A minibinder against a MarR family regulator from Methanomicrobiales

The binder covered a surface made mostly of two loops on its target, a MarR family transcriptional regulator from Methanomicrobiales. The loops offered a nonpolar patch bordered by charged and polar side chains, with a helix along one edge. All structures and effects on binding described here were computed rather than measured, and may be mistaken.

Target sequence: MYDLVSFVGRGGVRRRVIKGLIKPNSPTDLAKQLDIERSTVSRVILELAEKGLVECLTPDSRMGRYYRTTEIGRKVIDVIEGKGE

Starting binder, 92 residues: DVMSDIRELIVSILILIPKEDKDDIEDVLGKYHEQFVDLSDKGDYKGIRKALEDFKKEVKSLLKEVKDEKARKKLLEALDKGAKEVEKALSQ

Modelled complex:
Amino acid sequence: MYDLVSFVGRGGVRRRVIKGLIKPNSPTDLAKQLDIERSTVSRVILELAEKGLVECLTPDSRMGRYYRTTEIGRKVIDVIEGKGE
Amino acid sequence: DVMSDIRELIVSILILIPKEDKDDIEDVLGKYHEQFVDLSDKGDYKGIRKALEDFKKEVKSLLKEVKDEKARKKLLEALDKGAKEVEKALSQ
């Protein structure tokens, strides 16, 4: 838990991406919403997924991959924002 | 944001589609997703409402052909619930 909070808390892009996936979203749409390069958003999503903080809901869909913040990811967000962020 | 509700609607259907029904249903979902994005980028909310009505009719028709009765019921319910949320967002 503390390692995950530090990992997300150190990165402004990580924080924005994990919060932007509380509701299901795609890398393309999220990048547009955040005004961040799609490749950067995609890389951060994969980092967060590797840590179990977000999950791919549609791994086999030809429509592309939609992601959502996991329960653990939501707890990390709560810790970061509950501390006055 | 109406696109957030549209994404939730589409994803709620995607996660429930039986393997044998994926190709036809996903093709239609993809077509409408592109239309919704384009209309949203233009701020054309009347166009979004029209596309949503067309989406509901076409997707419902496909979902009724799903052979797995439990999956069919869940899919039709997800379509109805999700479409109502998009309609609320459009009503301002």
């Amino acid at each position: 838990m503390y390692d995950l909070v530090s990992f997300v808390g150190r990165g402004g892009v990580r924080r924005r991406v994990i919060k932007g996936l509380i509701k299901p979203n795609s890398p393309t749409d999220l990048a547009k919403q955040l005004d961040i390069e799609r490749s950067t958003v995609s890389r951060v999503i994969l980092e967060l997924a590797e840590k179990g903080l977000v999950e791919c809901l549609t791994p086999d869909s030809r429509m592309g991959r939609y992601y959502r913040t996991t329960e653990i990811g939501r707890k990390v967000i709560d810790v970061i924002e509950g501390k006055g962020e | 944001d109406v696109m957030s509700d549209i994404r939730e609607l589409i994803v709620s259907i995607l996660i429930l589609i039986p393997k044998e029904d994926k190709d036809d249903i996903e093709d239609v979902l993809g077509k409408y997703h592109e239309q919704f994005v384009d209309l949203s980028d233009k701020g054309d909310y009347k166009g979004i409402r029209k596309a949503l009505e067309d989406f509901k009719k076409e997707v419902k028709s496909l979902l009724k052909e799903v052979k797995d009765e439990k999956a069919r019921k869940k899919l039709l319910e997800a379509l109805d619930k999700g479409a109502k949320e998009v309609e609320k967002a459009l009503s301002q």

Binder helix 1 laid I10, V11 and L14 across the patch formed by target P24, L57, T58, M63 and Y66, while binder R7 reached target N25, D29 and Y66. From helix 2, the acidic D23, E26 and D27 gathered around target S61 and R62, and binder L29 and H33 lay against target M63. Each variant was made from the best design so far, the incumbent, and compared with it. All mutations were in the binder.

1. V11I/E26Q/H33A changed three contact residues. V11 had rested on target P24, L57 and Y66, E26 had hydrogen-bonded to target S61 and the R62 backbone, and H33 had touched target M63. The variant was a far poorer predicted binder, and the model could not place it reliably. Crowding at position 11, loss of charge at 26 and loss of packing at 33 were all plausible causes.

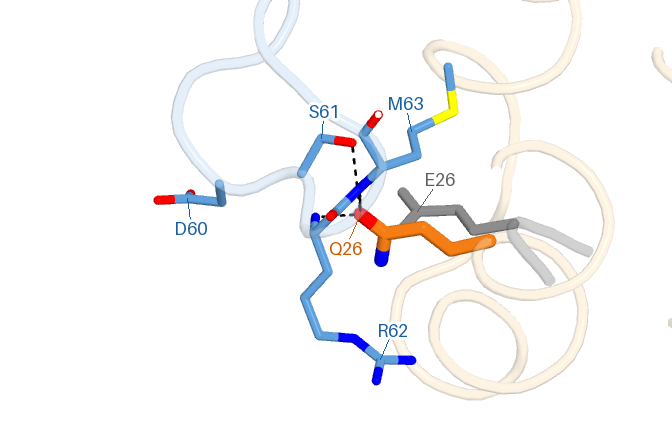
E26Q beside target D60, S61, R62 and M63, with the old side chain gray, the new one orange and target residues blue, as in all close-ups. The close-ups each come from a single predicted structure, whose polar contacts are dashed; the text counts only contacts that most of the models share.

2. E8W/I15V replaced a glutamate lying against target P24 and an isoleucine that grazed target L57. By the model, this variant was less likely to bind. It had no dependable docked position, so there were no contacts to show whether the added ring or the shortened side chain was responsible.

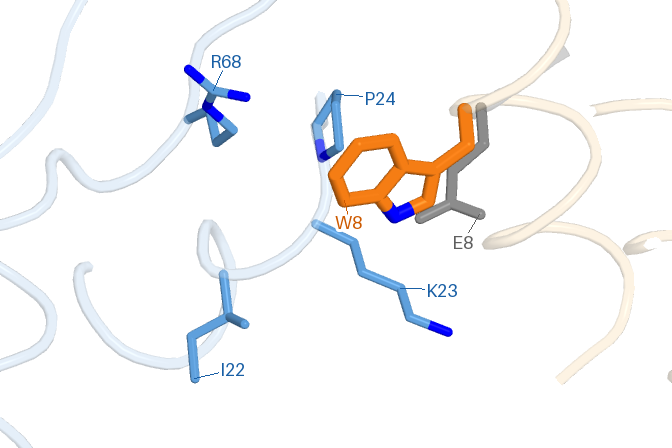
E8W with target I22, K23, P24 and R68.

3. E8I/L14M/E26R altered E8 at target P24, L14 at target T58, M63 and Y66, and E26 at target S61 and R62. Predicted binding was far poorer, with no trustworthy arrangement of the two chains. Arginine at position 26 may have been repelled by target R62, although the two helix 1 mutations could also have disturbed the fit.

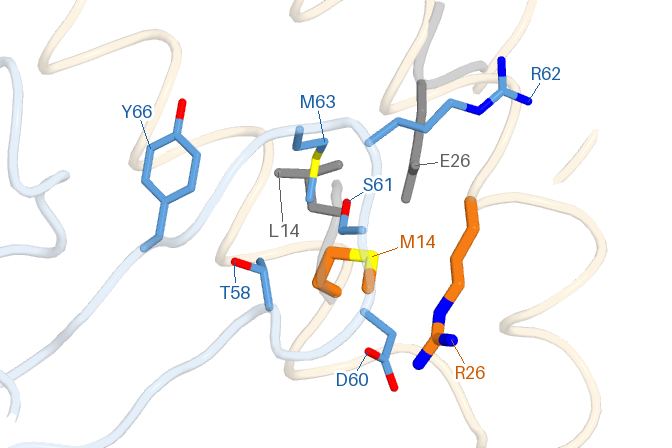
L14M and E26R with target T58, D60, S61, R62, M63 and Y66.

4. E8W/G43K changed the glutamate on target P24 along with a loop glycine that had no stable contact with the target. The result was a poorer predicted binder, leaving the starting design as the incumbent. W8 spread across target K23, P24 and R68, and K43 found no lasting partner. These contacts did not explain the decline; one possibility was that the binder's loop needed the flexibility of glycine.

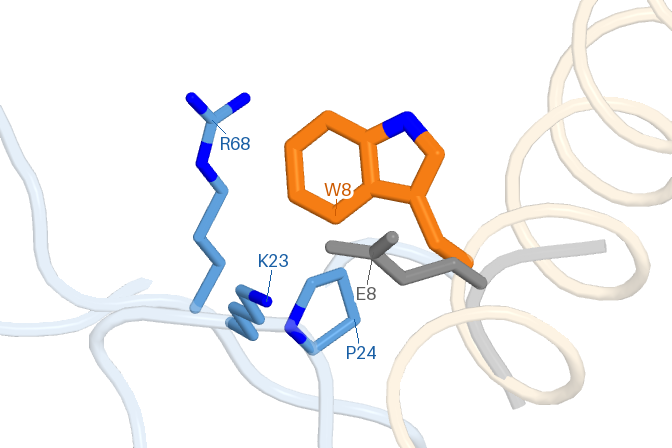
E8W with target K23, P24 and R68.

5. I15V/H33Y/L79F involved I15, at the fringe of target L57, H33, against target M63, and L79, off the interface in helix 4. This was a better predicted binder and became the incumbent. V15 settled against L57, while Y33 kept the M63 contact and added a hydrogen bond to target D29, which lost its salt bridge to binder R7. Tyrosine probably suited the site because its ring could cover methionine while its hydroxyl reached the carboxylate, but none of the three mutations was tested alone.

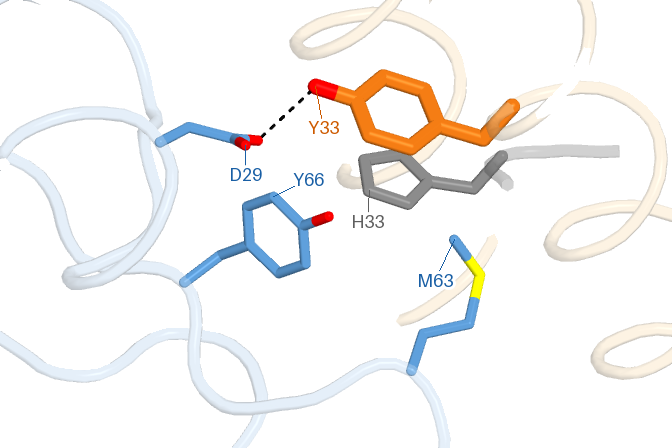
H33Y with target D29, M63 and Y66.

6. E8R/V15I reversed the charge of the residue on target P24 and restored isoleucine where valine had met target L57. The model made this variant far less likely to bind. I15 still touched L57, but R8 lay close against the positive target K23, and the incumbent's salt bridge between binder D5 and K23 disappeared. Charge repulsion was the likeliest explanation, though undoing I15V may have contributed.

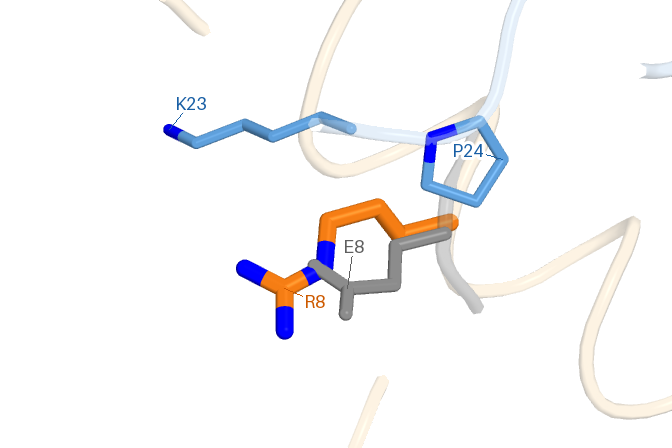
E8R with target K23 and P24.

7. V37N/E65K changed a helix 2 valine that only brushed target K32 and a helix 3 glutamate with no persistent target contact. By the model the variant was more likely to bind, and both mutations were carried forward. Neither new residue engaged the target steadily, and binder L29 lost its contact with target M63. The interface therefore offered no clear reason for the gain.

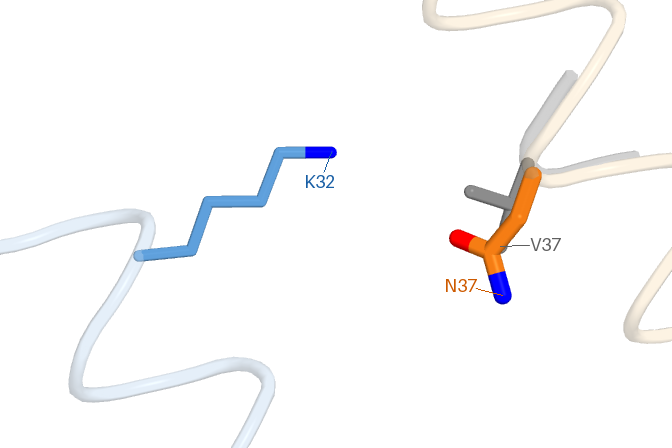
V37N with target K32.

8. V15T/K22Q replaced the valine on target L57 and a lysine that skimmed target D60, S61 and R62. Predicted binding was essentially unchanged, and the incumbent stayed. T15 kept the L57 contact and Q22 hydrogen-bonded to the D60 backbone, while binder E26 and L29 gained packing against target R62 and M63, respectively. Threonine's resemblance in shape to valine probably preserved the local fit, but the added contacts brought no evident net benefit.

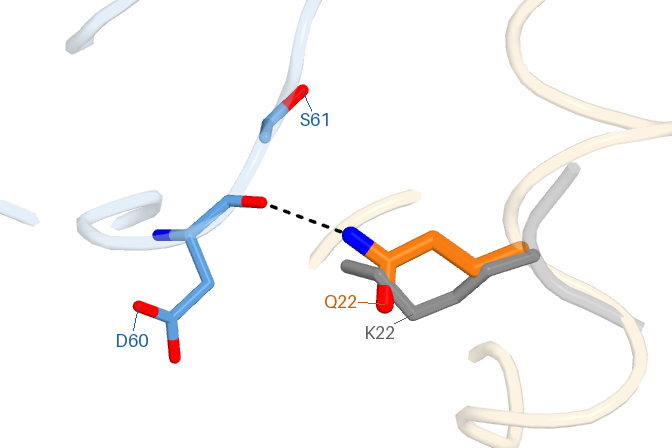
K22Q with target D60 and S61.

9. D23E/E26Y changed two acids that each formed a salt bridge with target R62. D23 had also made a backbone hydrogen bond with R62, and E26 had hydrogen-bonded to target S61 and the R62 backbone. The pair gave a poorer predicted binder. E23 retained its salt bridge and Y26 lay over target S61, R62 and M63, but those hydrogen bonds and the salt bridge from position 26 were gone. M63 also gained binder L29 as a partner and lost Y33. Aromatic packing apparently could not replace the polar network.

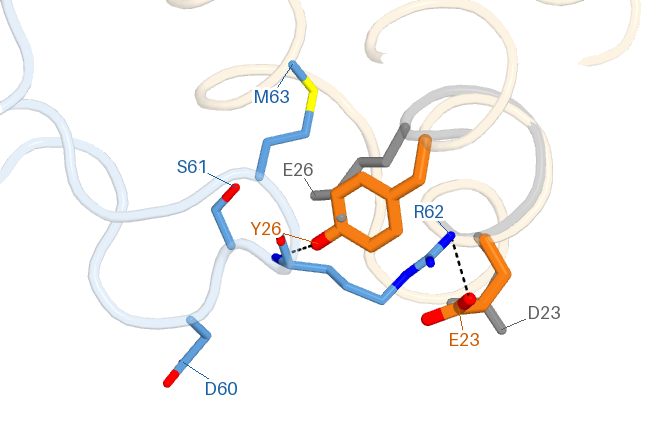
E26Y and D23E with target D60, S61, R62 and M63.

10. K22E/D27G altered the lysine at the edge of target D60, S61 and R62 and an aspartate that formed a salt bridge with R62. This variant was less likely to bind, by the model. Both new residues made only glancing contact with R62, so the new acid did not replace the lost bridge. Glycine may also have loosened helix 2, and glutamate may have been unfavorable near target D60.

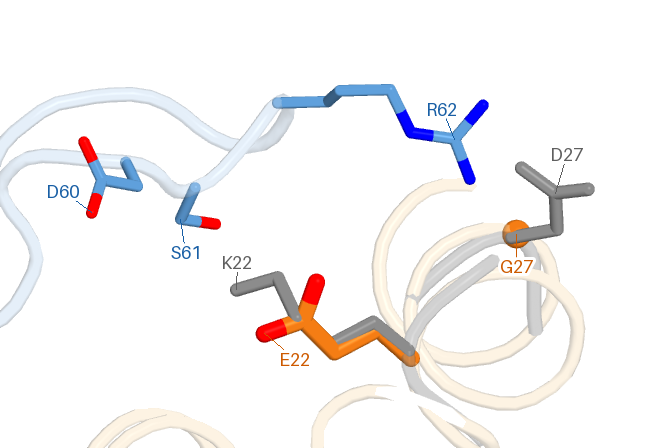
K22E and D27G with target D60, S61 and R62.

11. E8W/G82R replaced the glutamate on target P24 and a helix 4 glycine outside the interface. A better predicted binder resulted, and it became the incumbent. W8 covered target K23, P24 and R68, whereas R82 made no sustained contact. Elsewhere, binder R7 regained its salt bridge to target D29, K22 hydrogen-bonded to the target D60 backbone, and E26 pressed against target R62. The broad indole ring plausibly suited proline and the long stems of lysine and arginine. However, W8 had made the same contacts in variant 4 and had also appeared in variant 2, both poorer predicted binders. The difference could have come from the mutations accumulated since, or from arginine stabilizing helix 4.

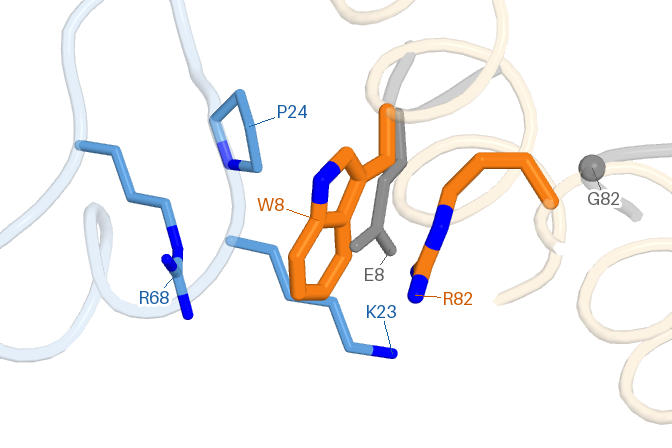
E8W and G82R with target K23, P24 and R68.

12. D5E/E26R/L29K changed the aspartate paired with target K23, the glutamate holding target S61 and R62, and a leucine on target M63. The model rated the variant far less likely to bind and gave no reliable complex. As in variant 3, arginine replaced an acid facing R62, and here a second positive charge replaced a nonpolar neighbor of M63. Either could have been damaging, while the effect of D5E remained unresolved.

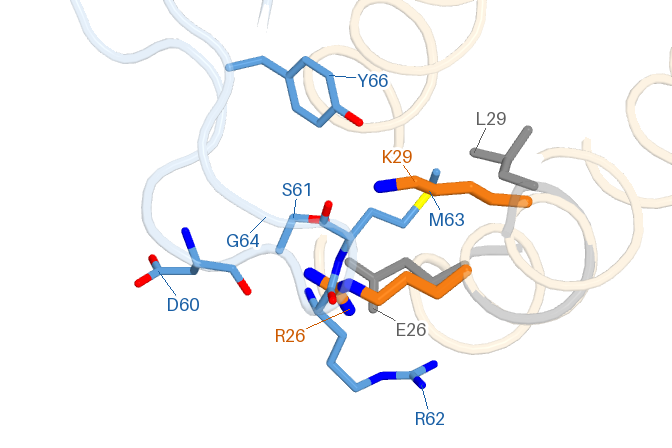
E26R and L29K, with the variant superimposed on the earlier design's pose, beside target D60, S61, R62, M63, G64 and Y66.

13. R7Y/K22R/D23S acted on both helices. R7 had hydrogen-bonded to target N25, leaned on Y66 and paired with D29; K22 had bonded to the target D60 backbone, and D23 to target R62. This was a much poorer predicted binder whose placement was uncertain. Neither tyrosine nor serine could keep the salt bridge of the residue it replaced, which probably mattered more than the conservative change at position 22.

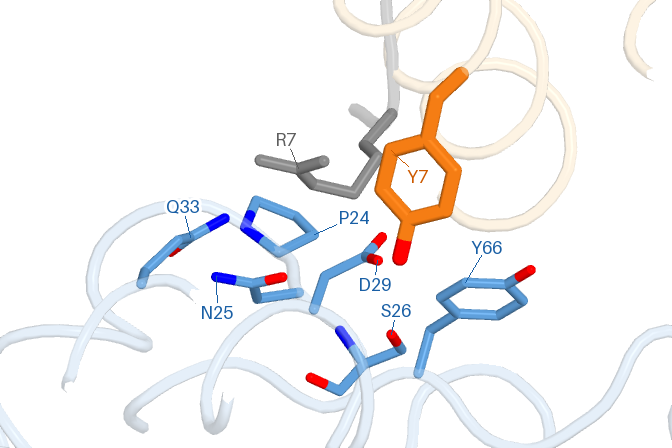
R7Y with target P24, N25, S26, D29, Q33 and Y66.

14. V11F/G30S/Y33R replaced the valine among target P24, L57 and Y66, a glycine just within reach of target M63, and the tyrosine linking target D29 and M63. Binding became far less likely, by the model, and no convincing pose emerged. Phenylalanine may have been too large for the valine's site, consistent with variant 1, although the changes around M63 could also have accounted for the loss.

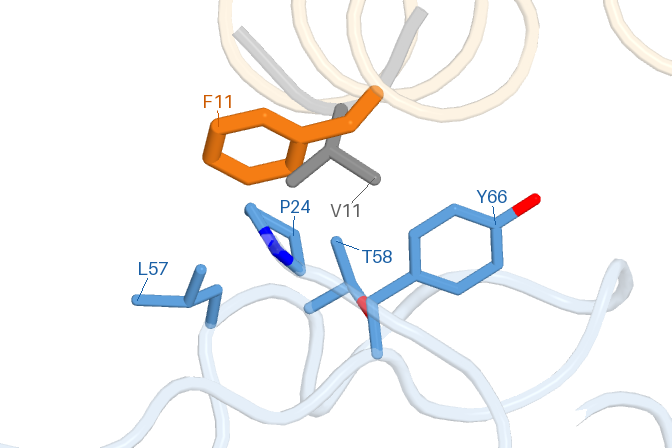
V11F with target P24, L57, T58 and Y66.

15. R7Y/G30Y/D41Y put tyrosines in place of the arginine at target N25, D29 and Y66, the glycine near target M63, and an aspartate that no longer held its original salt bridge to target K32. The variant was a far poorer predicted binder and could not be docked with confidence. Loss of R7 was again a suspect, and a ring at position 30 may have crowded M63.

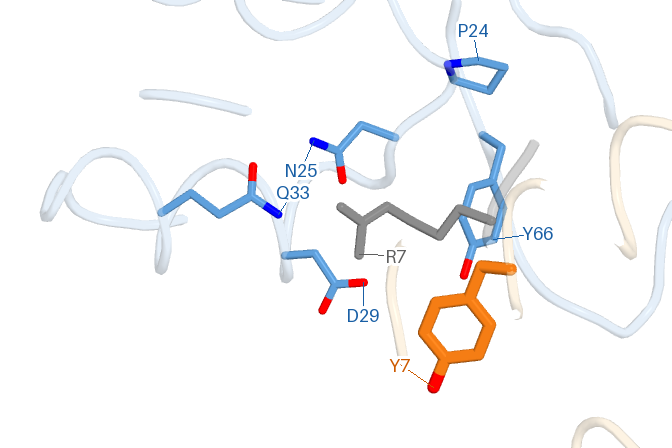
R7Y with target P24, N25, D29, Q33 and Y66.

16. V11E/E26D/D27P changed the valine on target P24, L57 and Y66 and two acids paired with target R62. By the model it was much less likely to bind, and its contacts could not be assigned. Each mutation carried a plausible cost: a charge on the nonpolar patch, a shorter reach toward target S61 and R62, and a proline within helix 2.

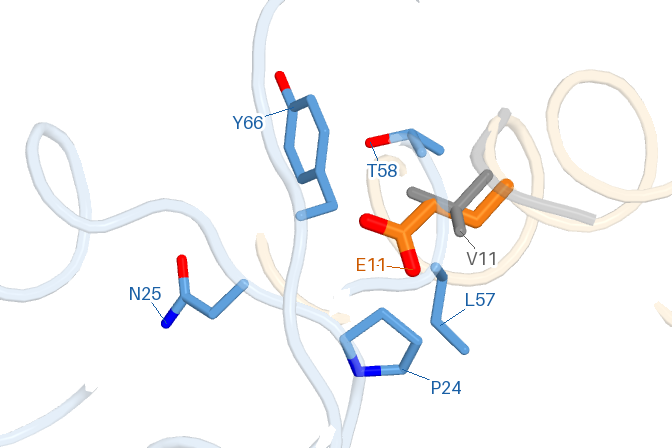
V11E, with the variant superimposed on the earlier design's pose, beside target P24, N25, L57, T58 and Y66.

The best design overall was variant 11, which carried E8W/I15V/H33Y/V37N/E65K/L79F/G82R. It was a far better predicted binder than the starting design, and its interface was modelled with confidence.

Final sequence: DVMSDIRWLIVSILVLIPKEDKDDIEDVLGKYYEQFNDLSDKGDYKGIRKALEDFKKEVKSLLKKVKDEKARKKLLEAFDKRAKEVEKALSQ

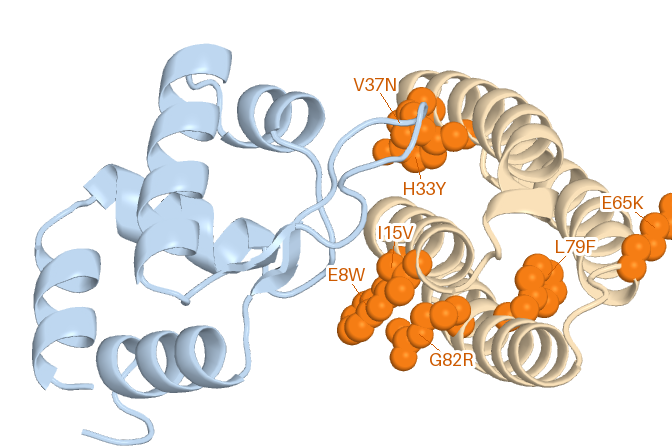
The final complex, with the target pale blue, the binder pale orange and side chains that differ from the start as orange spheres.

On binder helix 1, the predictions favored nonpolar side chains fitted to the target's patch: V11 among P24, L57 and Y66, I10 and L14 against M63, and a small branched residue at 15 against L57. Around these, they favored R7 for target N25 and D29, and an acid at 5 for target K23. Tryptophan at 8 fitted the final design but was no general gain. On helix 2, they favored D23, E26 and D27 around target R62, with L29 and Y33 against target M63 and Y33 also reaching D29. Because mutations always came in groups, these preferences remained inferences, and positions off the interface may have mattered too. The predictions argued against positive charge at 8 or 26, extra bulk or charge at 11, replacement of R7, E26 or G30, and glycine or proline in place of D27.